# A nanobody against a bacterial HTH cro/C1-type domain

Target, a bacterial HTH cro/C1-type domain-containing protein: MHLKKIIQLVKDRRESLQVTQEALAELSGVGLRTLKQFESGKGNPTLSTVQHIADALGMEVTLTIKDLRTDQ

Starting nanobody (VHH): QVQLQESGGGLVAAGGSLRLSCAASGNLSLFFAVGWYRQAPGKERELVASINVWRSTDYADSVKGRFTISRDNAKNTVYLAMASLKPEDTAVYYCAAASPAGARRRRLDESSYQYWGQGTQVTVSS

This is the structural model for those sequences.
């Protein structure tokens, strides 16, 4: 579930910046084939892979403690 | 091999405007940062403006509000729009690009840029 959201956020960010998948692979140090599989929703990427991709796009991966208030 | 070529320099009256272009021979999105440096006669080369892959910009204090850098990855071109030009803006303007390896630091400096154009002269007459 949440992986699909992460993939979409990354893809939207990459496209908004006009960065090709080839360029993102170079910027992140992640292989191009791995990046293509990630964006297609195939495989089970490591957290390290997601972090490298996010860093290259000026994004960060964080965890939050759930807040049971209604503000979502 | 990446080559950078500047254009748009020339002679302009004080208060005037110019737009510099920097055409890259390859995929511009492979560079973490691109920027413009300038060197006036008898002075050290200084940063004018930079823009990174996230489109975050940095400007020298002397040009803030007058110059605007932009980056068009689809056209492999970086622009410097210069307005309200002053005689002290007279210099050779260089386009420069930093690869991801050169840009890993918290802040970029001149040594972060591995690729440089030949420069284009901007002369602002009083």
């Amino acid at each position: 579930m949440h992986l699909k959201k992460i993939i979409q956020l990354v893809k939207d960010r990459r496209e908004s910046l006009q960065v090709t998948q080839e360029a993102l692979a170079e910027l992140s140090g992640v292989g191009l084939r791995t990046l293509k599989q990630f964006e297609s929703g195939k495989g089970n990427p490591t957290l390290s892979t997601v972090q490298h991709i996010a860093d290259a796009l000026g994004m960060e991966v964080t965890l939050t403690i759930k807040d049971l208030r209604t503000d979502q | 091999q990446v080559q950078l070529q500047e254009s748009g320099g020339g002679l302009v009256a004080a208060g005037g405007s110019l737009r510099l272009s920097c055409a890259a021979s390859g995929n511009l999105s492979l560079f973490f940062a691109v920027g413009w440096y300038r060197q006036a006669p008898g002075k050290e080369r200084e940063l004018v403006a930079s823009i990174n892959v996230w489109r975050s910009t940095d400007y020298a204090d002397s040009v803030k509000g007058r110059f605007t850098i932009s980056r068009d990855n689809a056209k492999n071109t970086v622009y410097l729009a210069m307005a309200s030009l002053k005689p002290e803006d007279t210099a050779v303007y260089y386009c420069a690009a930093a690869s991801p390896a050169g840009a890993r630091r918290r802040r970029l400096d001149e040594s972060s840029y591995q690729y440089w154009g030949q420069g284009t002269q901007v002369t602002v007459s009083s």

The site comprised the target's helical residues Leu17, Ala23, Glu26, Leu27, Ala56 and Leu57, together with nearby loop residues such as Gln18, Val19 and Gly58. Numbering runs sequentially along each chain and follows no antibody scheme. All structures and binding effects described here were predicted by computation, not measured.

In the starting binder's CDR1, Asn27 hydrogen-bonded to target Thr20, Ser29 lay against Val19, and Leu30 against Ala23 and Glu26. In CDR2, Trp54 covered the target's Ala56 to Gly58, while Arg55 reached Ser16 to Gln18. Framework Asn73 hydrogen-bonded to the backbone of target Leu17 and Gln18, and Pro100 of CDR3 rested on target Leu27.

## CDR1 and CDR2 along the target's Ser16 to Glu26

With p.Leu30Val, the binder was predicted to outperform the starting design by a wide margin. Leucine had touched target Ala23 and Glu26, whereas valine touched only Ala23. A compact, nonpolar side chain probably fitted against alanine's methyl group without crowding the charged glutamate. This variant became the best design so far.

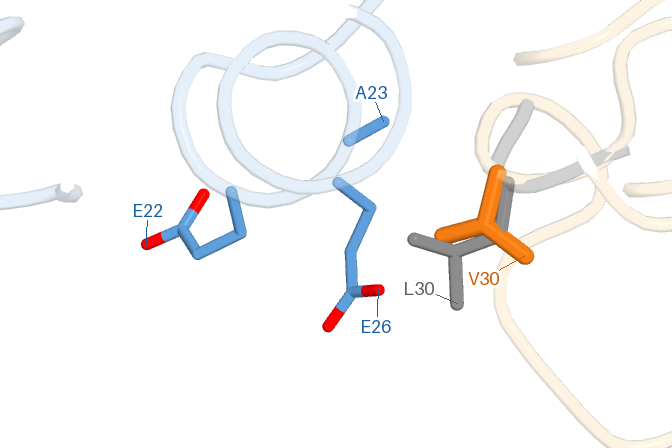
p.Leu30Val beside target Glu22, Ala23 and Glu26, with the old side chain gray, the new one orange and target residues blue. Throughout, dashed lines are the polar contacts of just the one model drawn; the description keeps to bonds found in a majority of the models.

The complex bearing p.Arg55Tyr was predicted to be looser than that of the best design so far. Arginine had hydrogen-bonded to target Gln18 and the Ser16 backbone. Tyrosine still lay against Leu17 and bonded to its backbone, but made neither of arginine's bonds. In this setting the exchange apparently did not pay, and Arg55 stayed.

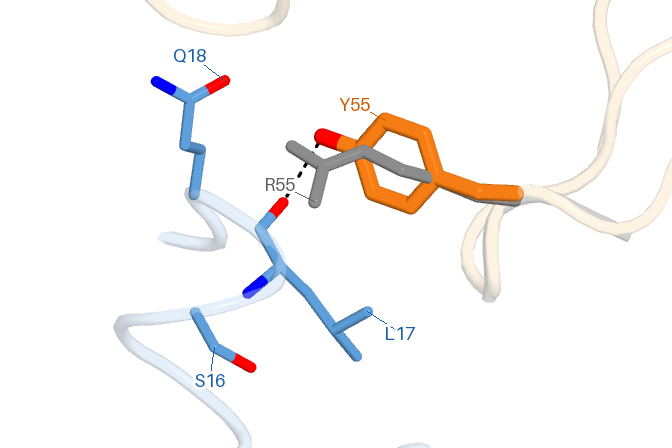
p.Arg55Tyr beside target Ser16, Leu17 and Gln18.

Modelled binding after p.Asn52Thr was far worse than that of the best design so far. This CDR2 asparagine had no stable contact with the target, yet the variant could not be placed reliably. The contacts offered no explanation, although Asn52 may have helped to shape its loop.

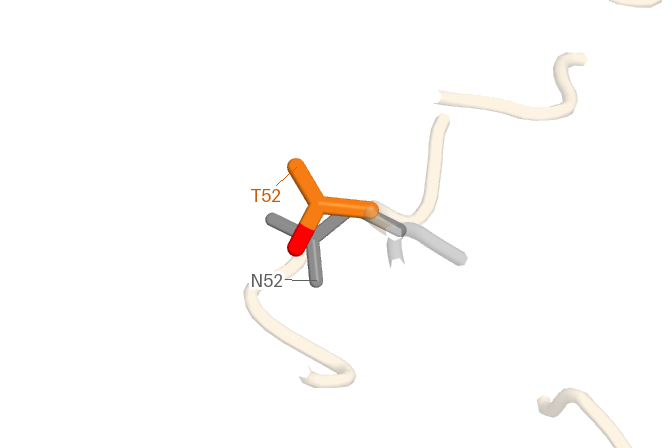
p.Asn52Thr, with no target residue close enough to be drawn.

The p.Ser29Phe variant was compared with the best design so far, and its predicted binding was judged far worse. Serine had sat against target Val19, and with phenylalanine no dependable binding orientation emerged. A ring might seem a good partner for valine, but there was probably too little room.

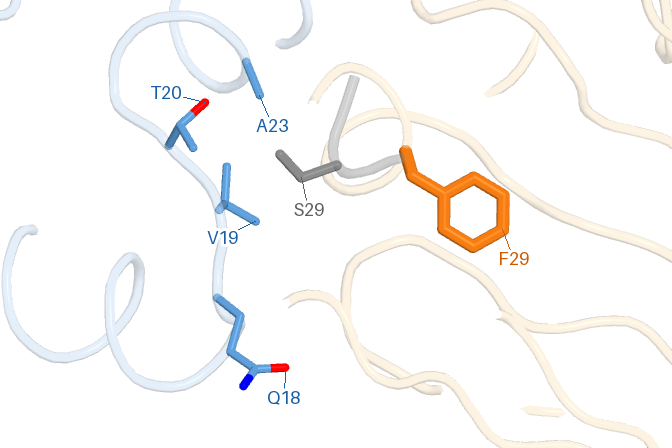
p.Ser29Phe laid onto the earlier design's pose, beside target Gln18, Val19, Thr20 and Ala23.

## The target's nonpolar patch and neighbouring Thr20

The p.Val30Leu/p.Pro100His variant showed greatly reduced predicted binding. Leu30 again touched target Glu26 as well as Ala23, and His100 took over proline's contact with target Leu27. Undoing the earlier gain at position 30 could alone have accounted for the loss, so histidine's effect remained unknown.

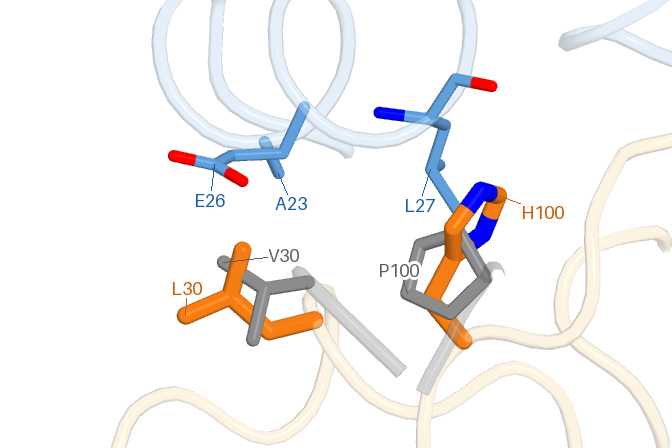
p.Val30Leu/p.Pro100His beside target Ala23, Glu26 and Leu27.

The p.Val53Ile variant was expected to bind about as well as the best design so far. This CDR2 valine had only grazed target Leu17, Val19, Leu27 and Ala56, while isoleucine settled against Val19. The nonpolar surroundings seemed to accept the extra carbon without rewarding it, and Val53 was retained.

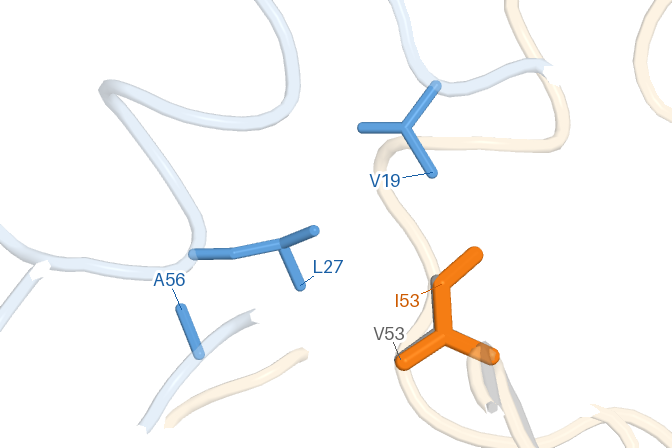
p.Val53Ile beside target Val19, Leu27 and Ala56.

With p.Ser29Arg/p.Val53Tyr, the binder was predicted to fall far short of the best design so far. Serine's contact with target Val19 and valine's light contacts gave way to a complex with no reliable arrangement. Both replacements were much larger, making crowding plausible, but neither could be blamed individually.

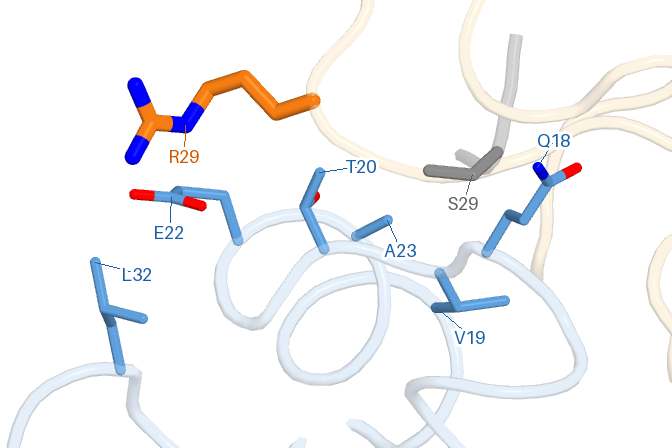
p.Ser29Arg laid onto the earlier design's pose, beside target Gln18, Val19, Thr20, Glu22, Ala23 and Leu32.

The complex bearing p.Asn27Ser/p.Val53Ile was computed to be much looser than that of the best design so far. Ile53 again met target Val19, while Ser27 lost asparagine's hydrogen bond to target Thr20. Because Ile53 alone had been neutral, suspicion fell on Ser27.

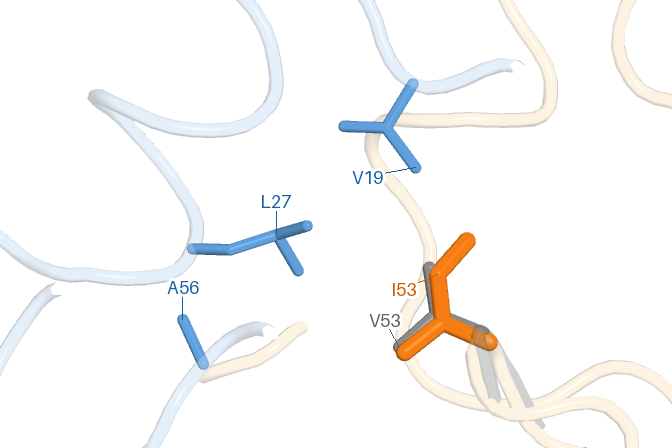
p.Val53Ile, from the paired variant, beside target Val19, Leu27 and Ala56.

Predicted binding after p.Asn27Ser alone was far worse than that of the best design so far, so this substitution was sufficient for a large loss. Serine can form hydrogen bonds, but it made no lasting target contact. It was probably too short to reach Thr20, which seemed to matter in this arrangement of CDR1.

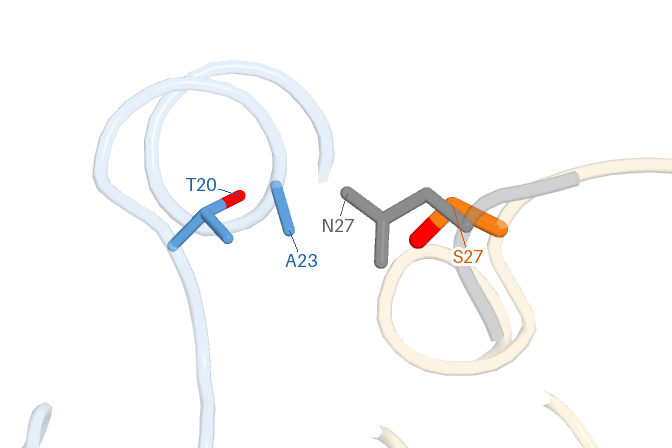
p.Asn27Ser beside target Thr20 and Ala23.

## The binder facing the target's Ala23 to Leu27 helix

When p.Phe32Ser was compared with the best design so far, its modelled binding was judged worse. Both CDR1 side chains merely brushed target Leu27. Elsewhere, binder Val53 gained contact with Leu27, Pro100 with Glu26 and Trp54 with Leu17, but Trp54 lost its hydrogen bond to the Ala56 backbone. The phenylalanine ring may have held its neighbours in position, and the added contacts did not compensate.

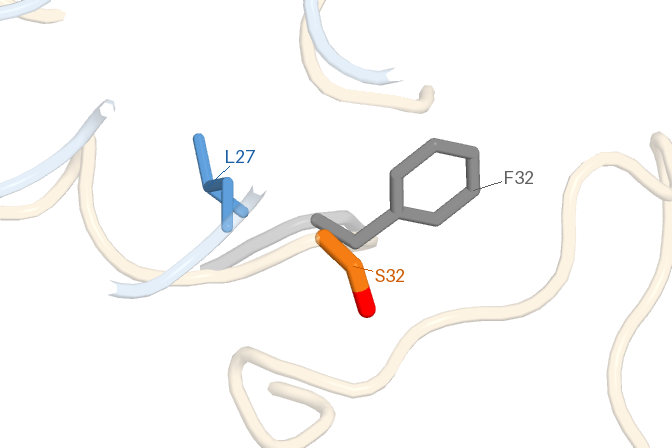
p.Phe32Ser beside target Leu27.

The p.Val30Ala/p.Pro100Phe variant showed reduced binding in the predictions. Ala30 still touched target Ala23, and Phe100 still touched target Leu27, so the contacts did not explain the loss. Alanine may have underfilled its space, or CDR3 may have missed proline's rigidity; the pair could not distinguish these possibilities.

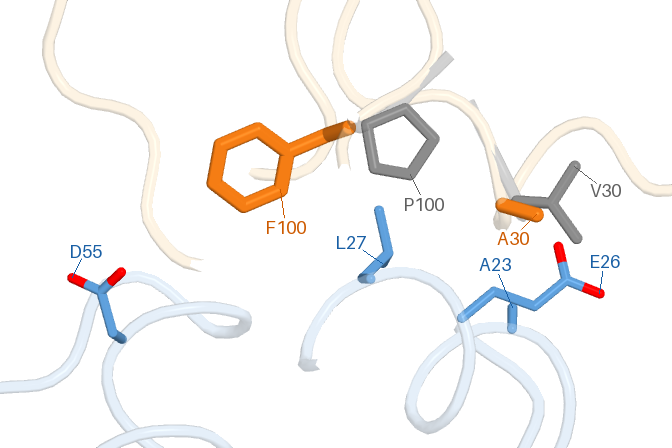
p.Val30Ala/p.Pro100Phe beside target Ala23, Glu26, Leu27 and Asp55.

The p.Phe31Met variant was expected to bind much more weakly than the best design so far. Phenylalanine's glancing contact with target Leu27 disappeared, and binder Ser29 came away from Val19. So large an effect from so marginal a contact suggested that the ring braced CDR1 in a way flexible methionine could not.

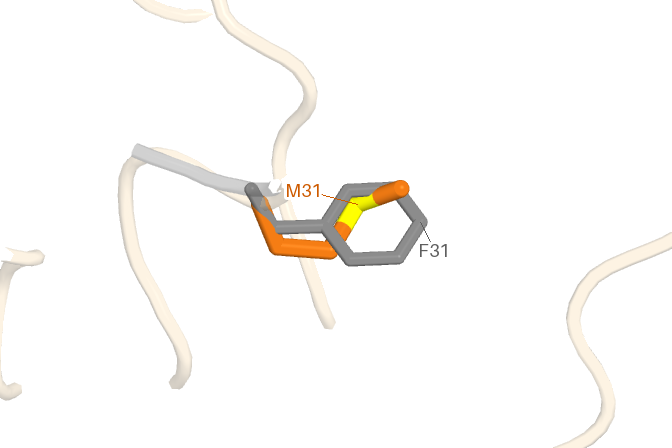
p.Phe31Met, with no target residue close enough to be drawn.

With p.Val30Tyr, the binder was predicted to perform far below the best design so far. Where valine had nestled against target Ala23, tyrosine left the binder without a trustworthy placement. As with leucine, the likely problem was excess bulk against the helix.

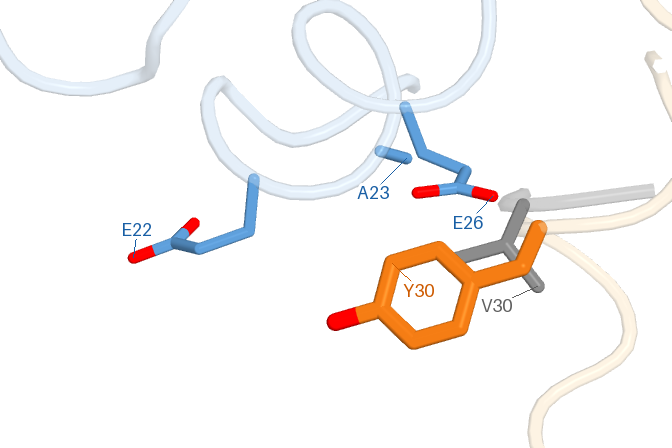
p.Val30Tyr beside target Glu22, Ala23 and Glu26.

## The CDR1 loop and position 55 of CDR2

The complex bearing p.Val30Thr/p.Arg55Tyr was predicted to be far looser than that of the best design so far. Thr30 touched target Glu26 as well as Ala23. Tyr55 bonded to the Leu17 backbone in place of Ser16's, keeping the Leu17 packing and the Gln18 bond. Binder Asn27 lost its bond to Thr20, and Asn73 its packing against Gln18. The drop exceeded that with Tyr55 alone, hinting that threonine's hydroxyl was a poor substitute for valine's methyl.

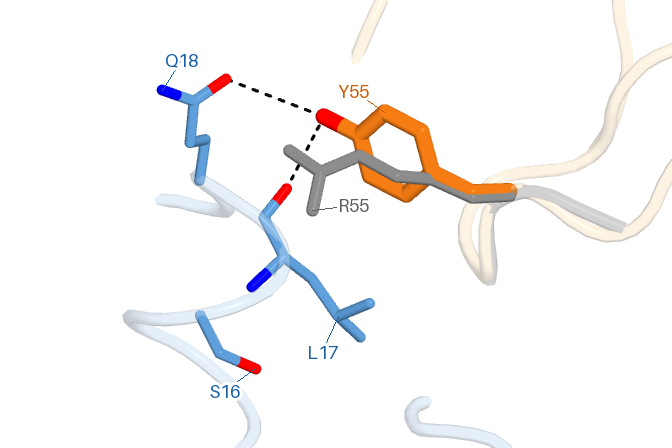
p.Arg55Tyr, from the paired variant, beside target Ser16, Leu17 and Gln18.

Computed binding after p.Leu28Tyr/p.Val34Met was better than that of the best design so far. Neither original CDR1 residue had held a target contact; Tyr28 now just reached Glu26, and Met34 still had none. The larger change was at binder Ser29, which left Val19, lay against Ala23 and hydrogen-bonded to Glu26 through both backbone and side chain. Binder Asn27 released Thr20. The pair seemed to have repositioned CDR1, trading that bond for a grip on the glutamate. Neither substitution could be credited alone, and both were carried forward.

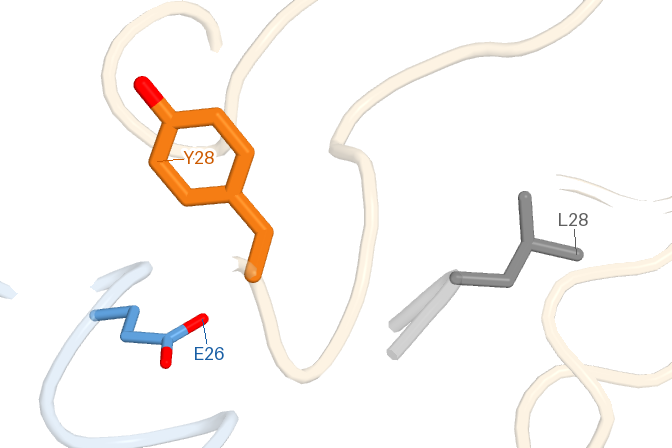
p.Leu28Tyr beside target Glu26, with the old binder laid onto the new pose.

The p.Arg55Tyr variant, now built on Tyr28 and Met34, was compared with the best design so far, and its predicted binding was judged better. Tyrosine again exchanged the bond to the target's Ser16 backbone for one to Leu17's, and its ring lay against that leucine. Unlike the earlier single substitution, it also kept the Gln18 bond. That bond had not rescued the Thr30 variant, so the benefit probably depended on the surrounding CDR1 as well. Tyr55 was kept.

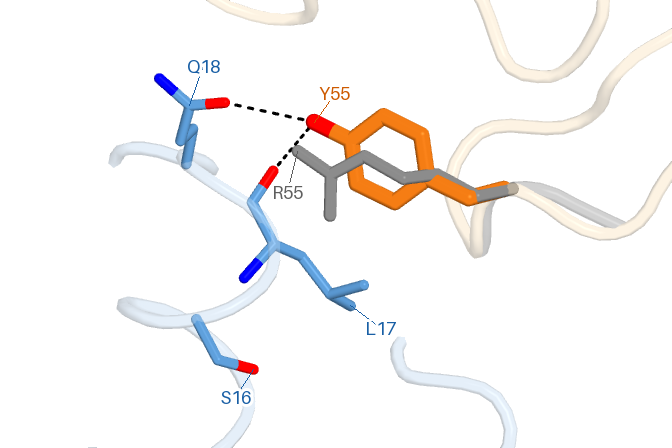
p.Arg55Tyr, in the binder carrying Tyr28 and Met34, beside target Ser16, Leu17 and Gln18.

## The whole interface

The best design overall carried p.Leu28Tyr/p.Leu30Val/p.Val34Met/p.Arg55Tyr. It was predicted to bind far better than the starting nanobody, with a confidently modelled interface.

Its sequence: QVQLQESGGGLVAAGGSLRLSCAASGNYSVFFAMGWYRQAPGKERELVASINVWYSTDYADSVKGRFTISRDNAKNTVYLAMASLKPEDTAVYYCAAASPAGARRRRLDESSYQYWGQGTQVTVSS

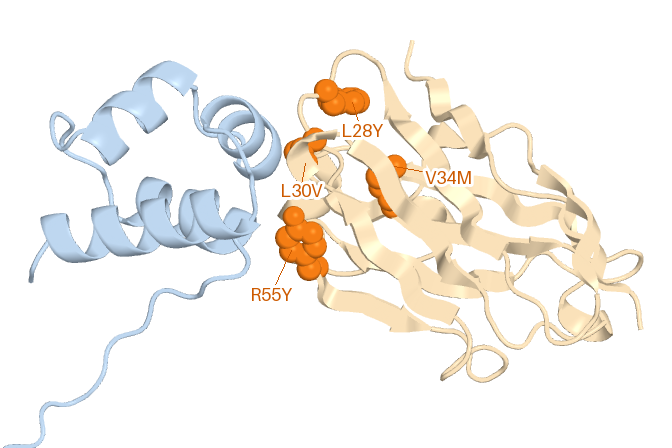
The whole final complex, with the target pale blue, the binder pale orange and side chains that differ from the start as orange spheres.

The predictions favored a nonpolar centre around target Leu27, supplied by binder Val30, Phe32, Val53, Pro100 and Ala103. Hydrogen bonds surrounded it: binder Ser29 to Glu26, Arg104 to the Glu26 and Leu27 backbone, Tyr55 and Asn73 to the Leu17 and Gln18 edge, and Trp54 to the Ala56 backbone. Trp54, Asn73, Ala103 and Arg104 were never varied, so their importance rested on contacts alone.

Among the binder positions tested, the predictions favored small, polar serine at 29, compact, nonpolar valine at 30, and valine or isoleucine at 53. Tyrosine at 55 was preferred only alongside Tyr28 and Met34, and shortening Asn27 was costly while it held target Thr20. The predictions argued against bulk at 29 or 30, and against replacing Phe31, Phe32 or Asn52, which seemed to support the loops despite little direct contact.